# Mutating a nanobody against a DUF2171 domain-containing protein

The target is a DUF2171 domain-containing protein from Moraxellaceae.

Target sequence: MDLAEQLAVFAEKGNQQRIHLTDGRTLQGWIMEIREDDLLMSTGFSEKQGKDDWIPFTSIHLDQLQYWDTQQSLWAPFTIDPQ

Starting nanobody, numbered sequentially rather than by an antibody scheme: EVQLVESGGGLVQPGGSLRLSCAASGFSLSDNYAIGWVRRAPGKGEELVARINVFFGRTSYADSVKGRFTISADISKNTAYLQMNSLRVEDTAVYYCAKSRFGFSSRLSSYDYWGQGTLVTVSS

The two are predicted to dock like this:
Amino acid sequence: MDLAEQLAVFAEKGNQQRIHLTDGRTLQGWIMEIREDDLLMSTGFSEKQGKDDWIPFTSIHLDQLQYWDTQQSLWAPFTIDPQ
Amino acid sequence: EVQLVESGGGLVQPGGSLRLSCAASGFSLSDNYAIGWVRRAPGKGEELVARINVFFGRTSYADSVKGRFTISADISKNTAYLQMNSLRVEDTAVYYCAKSRFGFSSRLSSYDYWGQGTLVTVSS
Repeated sequence: MDLAEQLAVFAEKGNQQRIHLTDGRTLQGWIMEIREDDLLMSTGFSEKQGKDDWIPFTSIHLDQLQYWDTQQSLWAPFTIDPQ
Repeated sequence: EVQLVESGGGLVQPGGSLRLSCAASGFSLSDNYAIGWVRRAPGKGEELVARINVFFGRTSYADSVKGRFTISADISKNTAYLQMNSLRVEDTAVYYCAKSRFGFSSRLSSYDYWGQGTLVTVSS
């Protein structure tokens, strides 16, 4: 229903998530925690654990959420319902 | 079906030790989920005392138990453990094993599967 709950559902999709930020960056990795207005994304898995960034929801292009679908071997879209 | 079964609770004197076990089924502890130990004591509410994510190699502890409790996992047995040392009367509680929806959440509301609980009583 609300944005945080929908992003929590997104965080459970696939092996990895991909998000596109309003500053032009693309982050790919794992969402580790959802808070009221931001989420924790871990991206440095292959080098060191704990390359974590807190990402405000307002900095995310919510129409460009993707997750890795291991069964289909593709990045699948995830749709947020506008509130 | 996700299931979590705790064991290892009991009566112990202050300063003693116990090891709790949490046997998991329906998912692998090596997947990107956190396993947490939560305790409930009368008048104190719920406290997430320890959590582990084996996939990322992360652990975290509440300040109330740092240095005394150690969370670990044995992937071959799909079992998490809580080693509790230097036990105090205030550690008396029912201890639950819980699985998070996310990889390392600190929020209790993110833990959606819980075991039945195992009672730890610390008393002289």

All structures and binding effects here are computed rather than measured, and they may be mistaken.

## Trial 1: Positions 103 and 106

The starting nanobody, our first baseline, receives G to F at position 103 and S to D at position 106, both in CDR3. G103 grazes target I31 and M32, while S106 hydrogen-bonds to target E33.

Per the model, the pair probably impairs recognition of the target, so it is dropped. The variant cannot be placed reliably. An aspartate near target E33 could be repelled, but neither mutation is tested separately.

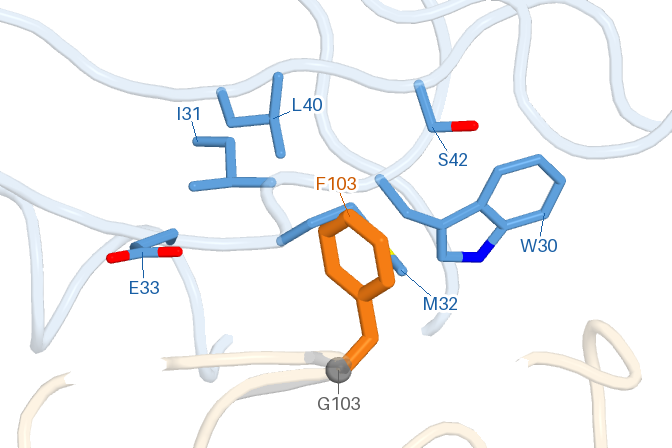
G to F at position 103, overlaid on the baseline pose near target I31, M32 and E33, with the old side chain gray, the new one orange and target residues blue. The close-ups each come from a single predicted structure, whose polar contacts are dashed; some don't hold up in repeat predictions, and the text doesn't count them.

## Trial 2: Position 103

The mutation is G to R at position 103, replacing the glycine that lightly touches target I31 and M32.

The variant is expected to bind about as strongly as the baseline, which stays. Its pose is uncertain, so no new contacts can be assigned. Since arginine is large, bulk at this position does not seem to be a penalty in itself.

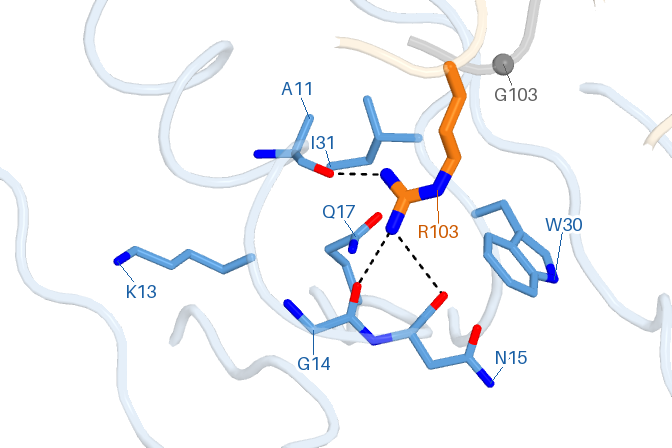
G to R at position 103, with target A11, N15, W30 and I31.

## Trial 3: Positions 56 and 104

F to L at position 56, in CDR2, accompanies F to K at position 104, in CDR3. F56 rests against target W30, M32 and S42. F104 lies against target M32, and their backbones share a hydrogen bond.

The pair is predicted to have little effect on binding and is not adopted. The nanobody does shift: L56 has no lasting contact, while K104 hydrogen-bonds to the target backbone at A11, I31 and I34. Binder R58 switches its salt bridge from target D52 to E33, and binder R101 loses target E12. The gains and losses may roughly cancel.

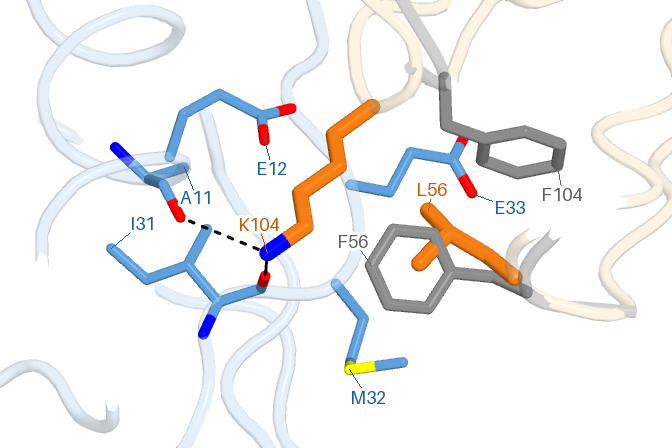
F to K at position 104 and F to L at position 56, with the baseline overlaid on the new pose near target A11, I31 and M32.

## Trial 4: Position 33

In CDR1, Y to A at position 33 removes a ring that has no consistent contact with the target.

Per the model, the mutation probably impairs recognition, and the tyrosine stays. No dependable pose emerges, and direct contacts do not explain the loss. Binder Y33 may help support the binding loops.

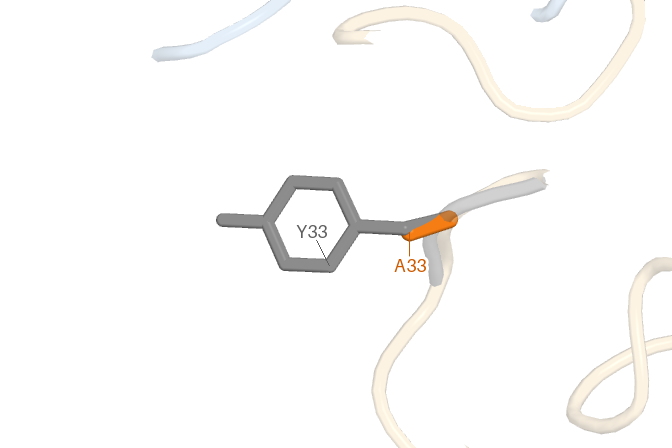
Y to A at position 33, overlaid on the baseline pose, with no target residue near enough to draw.

## Trial 5: Positions 103 and 107

G to F at position 103 is now paired with R to S at position 107. G103 skims target I31 and M32, and R107, also in CDR3, brushes the target from E33 to E36.

This variant is predicted to bind less strongly and is set aside. Its placement is unresolved. Both variants carrying F103 fare poorly, which casts suspicion on that ring, although each includes a second mutation.

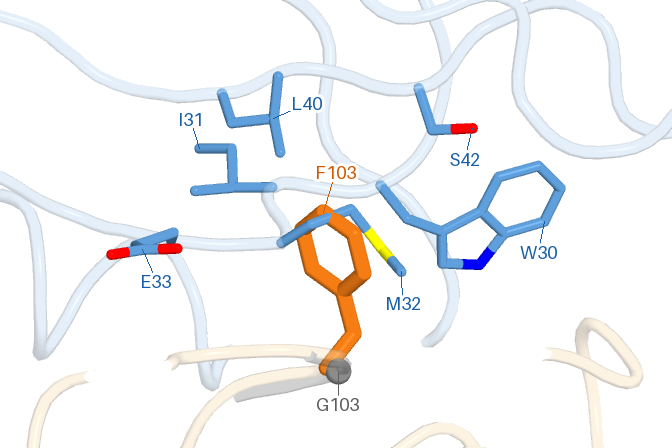
G to F at position 103, superimposed on the baseline pose beside target W30, I31, M32 and E33.

## Trial 6: Positions 55 and 112

The mutations are F to L at position 55, in CDR2, and D to A at position 112, in CDR3. F55 leans on target W30, whereas D112 has no regular partner on the target.

Together they are predicted to improve binding greatly, and the variant becomes the baseline. L55 settles against target F45, and binder S105 gains contact with target E33. Leucine may fit this aromatic patch better, and removing a negative charge may suit an acidic target. The trial cannot separate these effects.

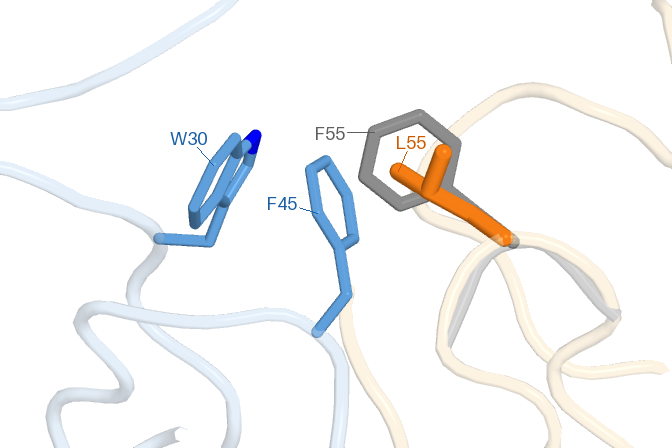
F to L at position 55, with target W30 and F45.

## Trial 7: Positions 55 and 104

L to Y at position 55 comes with F to Y at position 104. L55 touches target F45, and F104 forms a backbone hydrogen bond with target M32.

Per the model, the two tyrosines probably impair recognition severely, and neither is kept. No trustworthy pose is found. Their hydroxyl groups might be costly to bury, but there are no contacts to support that inference.

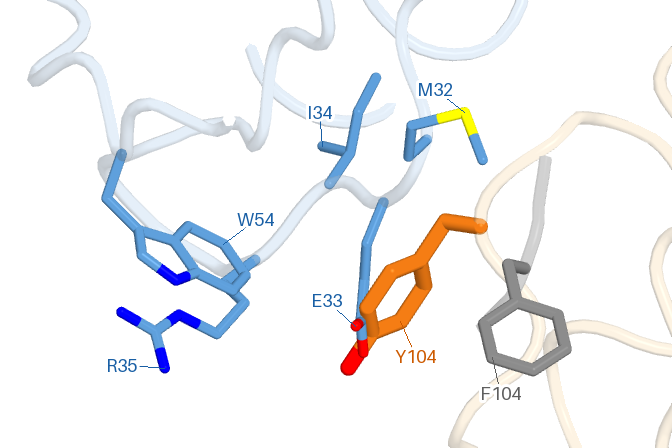
F to Y at position 104, overlaid on the baseline pose near target M32, E33 and I34.

## Trial 8: Positions 102 and 105

CDR3 receives F to Y at position 102 and S to G at position 105. F102 nestles against the target's helical A8 and A11 and its strand from I31 to I34. S105 touches target E33.

The variant is expected to bind less strongly, so the baseline holds. In a shifted pose, Y102 only grazes target E12, G14 and N15, and G105 has no stable contact. Binder L55 loses target F45, and binder R101 loses target E5. The largely nonpolar site may reject a hydroxyl, or glycine may loosen the loop.

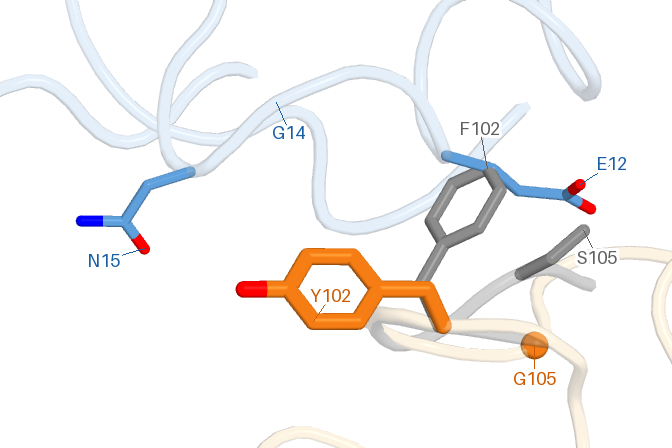
F to Y at position 102 and S to G at position 105, with the baseline overlaid on the new pose near target E12, G14 and N15.

## Trial 9: Positions 55 and 104

L to F at position 55 restores the original ring, alongside F to L at position 104. In the baseline, L55 meets target F45 and F104 bonds to the backbone of target M32.

The combination is predicted to weaken binding sharply and is discarded. L104 keeps the backbone bond, and binder R51 gains a salt bridge to target E33, but F55 scarcely reaches target W30 and misses F45. Lost packing at position 55 is a plausible cause, though L104 may contribute.

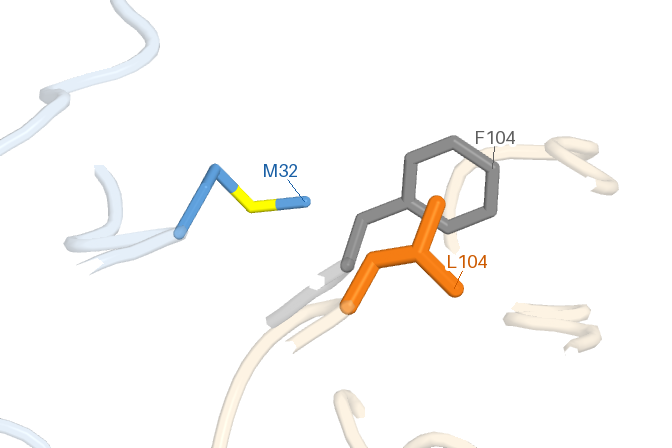
F to L at position 104, with target M32.

## Trial 10: Position 104

F to V at position 104 alters only the residue whose backbone pairs with target M32.

Per the model, valine probably impairs recognition, and F104 remains. V104 contacts target A8, M32 and I34, but its backbone bond moves to I34, and binder S105 loses target E33. A side chain branched close to the backbone may favor a less suitable alignment of the loop along the target strand.

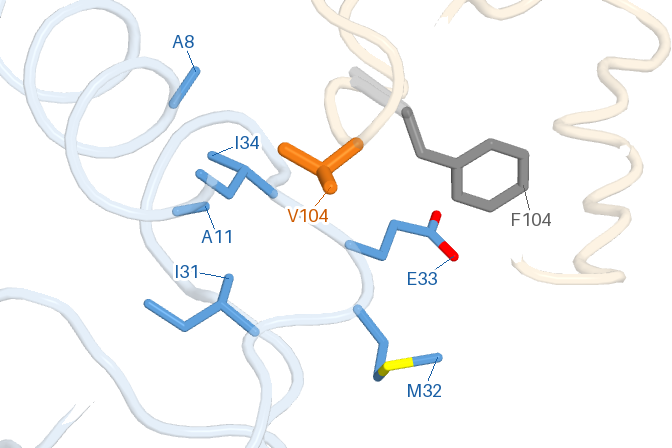
F to V at position 104, with the baseline overlaid on the new pose near target A8, M32 and I34.

## Trial 11: Position 56

F to L at position 56 is now made alone. In this baseline, F56 lies against target W30, M32 and F45.

The variant is predicted to bind more strongly and becomes the baseline. L56 still touches target W30 and M32. Binder L55 now reaches target W30 too, and binder N32 gains a hydrogen bond to the backbone of target I31. The smaller side chain may let its neighbors settle closer.

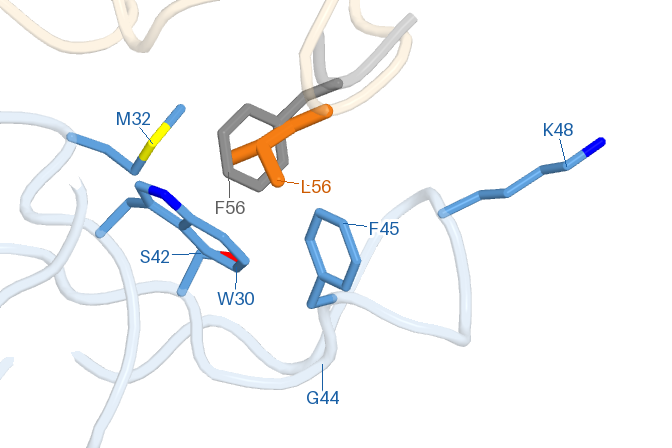
F to L at position 56, with target W30, M32 and F45.

## Trial 12: Positions 56 and 107

L to F at position 56 is combined with R to S at position 107. L56 contacts target W30 and M32, while R107 only brushes target E33.

The pair is predicted to leave binding about the same, so the baseline stays. F56 covers target W30, M32, S42 and F45, and S107 makes no persistent contact. Given trial 11, serine might offset a cost of restoring the ring, but the contacts do not show how.

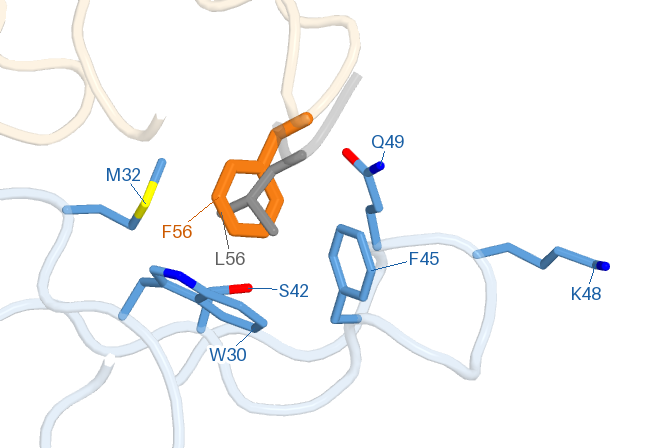
L to F at position 56, with target W30, M32, S42 and F45.

## Trial 13: Position 32

N to I at position 32 changes a CDR1 residue that rests on target W30 and hydrogen-bonds to the backbone of target I31.

Per the model, the mutation probably impairs recognition greatly, and it is rejected. The variant has no well-defined pose. An isoleucine side chain cannot form hydrogen bonds, so it likely leaves a target backbone group without its partner.

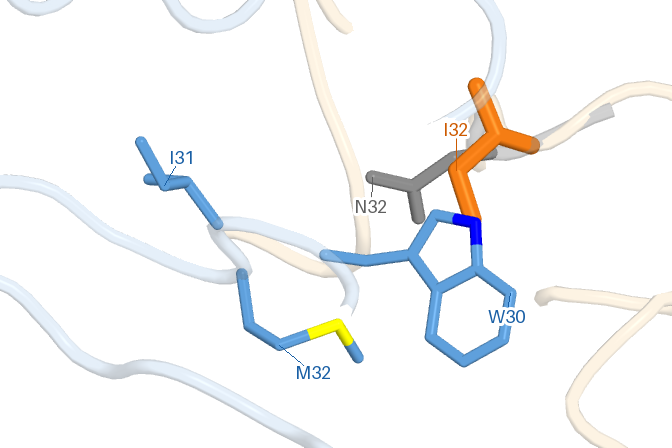
N to I at position 32, with target W30, I31 and M32.

## Trial 14: Positions 58 and 101

R to Y at position 58, in CDR2, accompanies R to K at position 101, in CDR3. R58 hydrogen-bonds to target S42 and forms a salt bridge with target D52. R101 forms salt bridges with target E5 and E12.

The variant is expected to bind much less strongly, and both arginines stay. Y58 touches target M32 and hydrogen-bonds to target D52, while K101 merely rests against target E12. Losing the salt bridges at both positions is the likely cause. Lysine keeps the charge but may lack the reach of arginine.

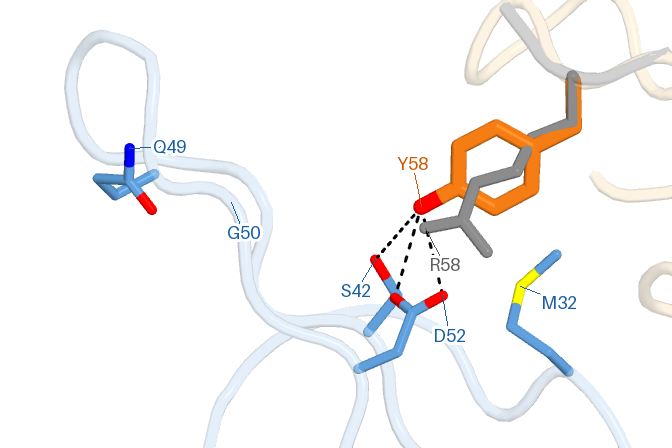
R to Y at position 58, with target M32, S42 and D52.

## Trial 15: Positions 53 and 104

N to H at position 53, in CDR2, joins F to M at position 104. N53 hardly reaches target M32, while F104 both lies against that residue and bonds to its backbone.

The pair is predicted to improve binding and enters the baseline. H53 presses against target M32, and M104 keeps the backbone bond without the packing. Histidine may take over the covering of the target methionine, although neither mutation can be credited alone.

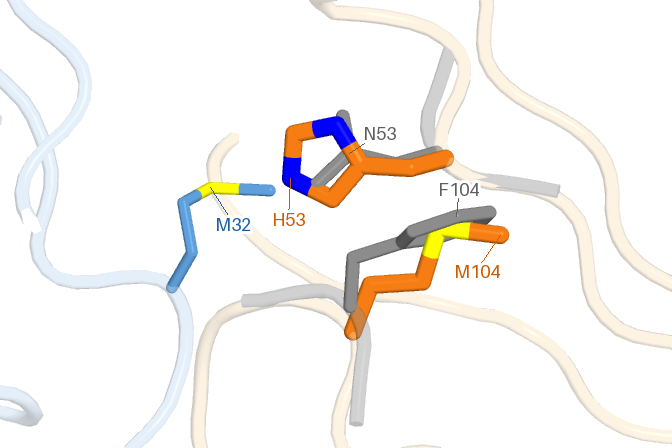
F to M at position 104 and N to H at position 53, with target M32.

## Trial 16: Positions 55 and 101

L to V at position 55 comes with R to N at position 101. L55 sits on target W30, and R101 pairs with target E5 and E12.

Per the model, these mutations probably impair recognition severely, and the baseline is retained. V55 still touches target W30, and N101 touches target E12, but the salt bridges to E5 and E12 disappear. As in trial 14, their loss is a likely cause, though the arginine is again not replaced alone.

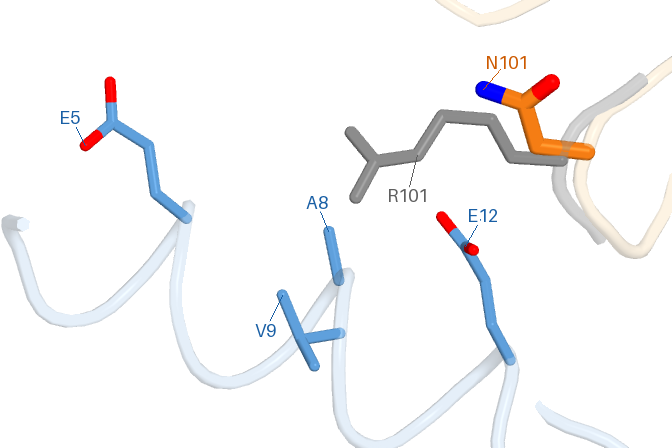
R to N at position 101, with target E5, A8, V9 and E12.

## What the predictions favor

The best design comes from trial 15 and is predicted to bind far better than the start, with a confidently modelled interface. It carries N to H at position 53, F to L at positions 55 and 56, F to M at position 104 and D to A at position 112.

Final sequence: EVQLVESGGGLVQPGGSLRLSCAASGFSLSDNYAIGWVRRAPGKGEELVARIHVLLGRTSYADSVKGRFTISADISKNTAYLQMNSLRVEDTAVYYCAKSRFGMSSRLSSYAYWGQGTLVTVSS

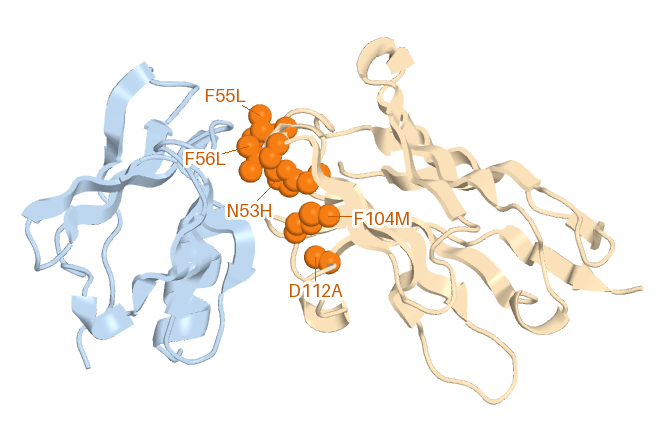
The final complex, with the target pale blue, the binder pale orange and side chains that differ from the start as orange spheres.

The predictions favor a binder that grips the target strand from W30 to I34. Binder N32 offers a polar side chain to the backbone of target I31, binder M104 pairs backbones with target M32, and binder H53 lies against that same target residue. Leucines at positions 55 and 56 suit the patch formed by target W30, M32 and F45, while phenylalanine at position 102 spans helix and strand. Arginines at positions 58 and 101 meet the target's acids, the first at D52 and the second at E5 and E12.

Single mutations argue against isoleucine at binder position 32, alanine at 33 and valine at 104. With less certainty, paired mutations argue against replacing either of those arginines, adding tyrosine at 55, 102 or 104, or placing phenylalanine at 103.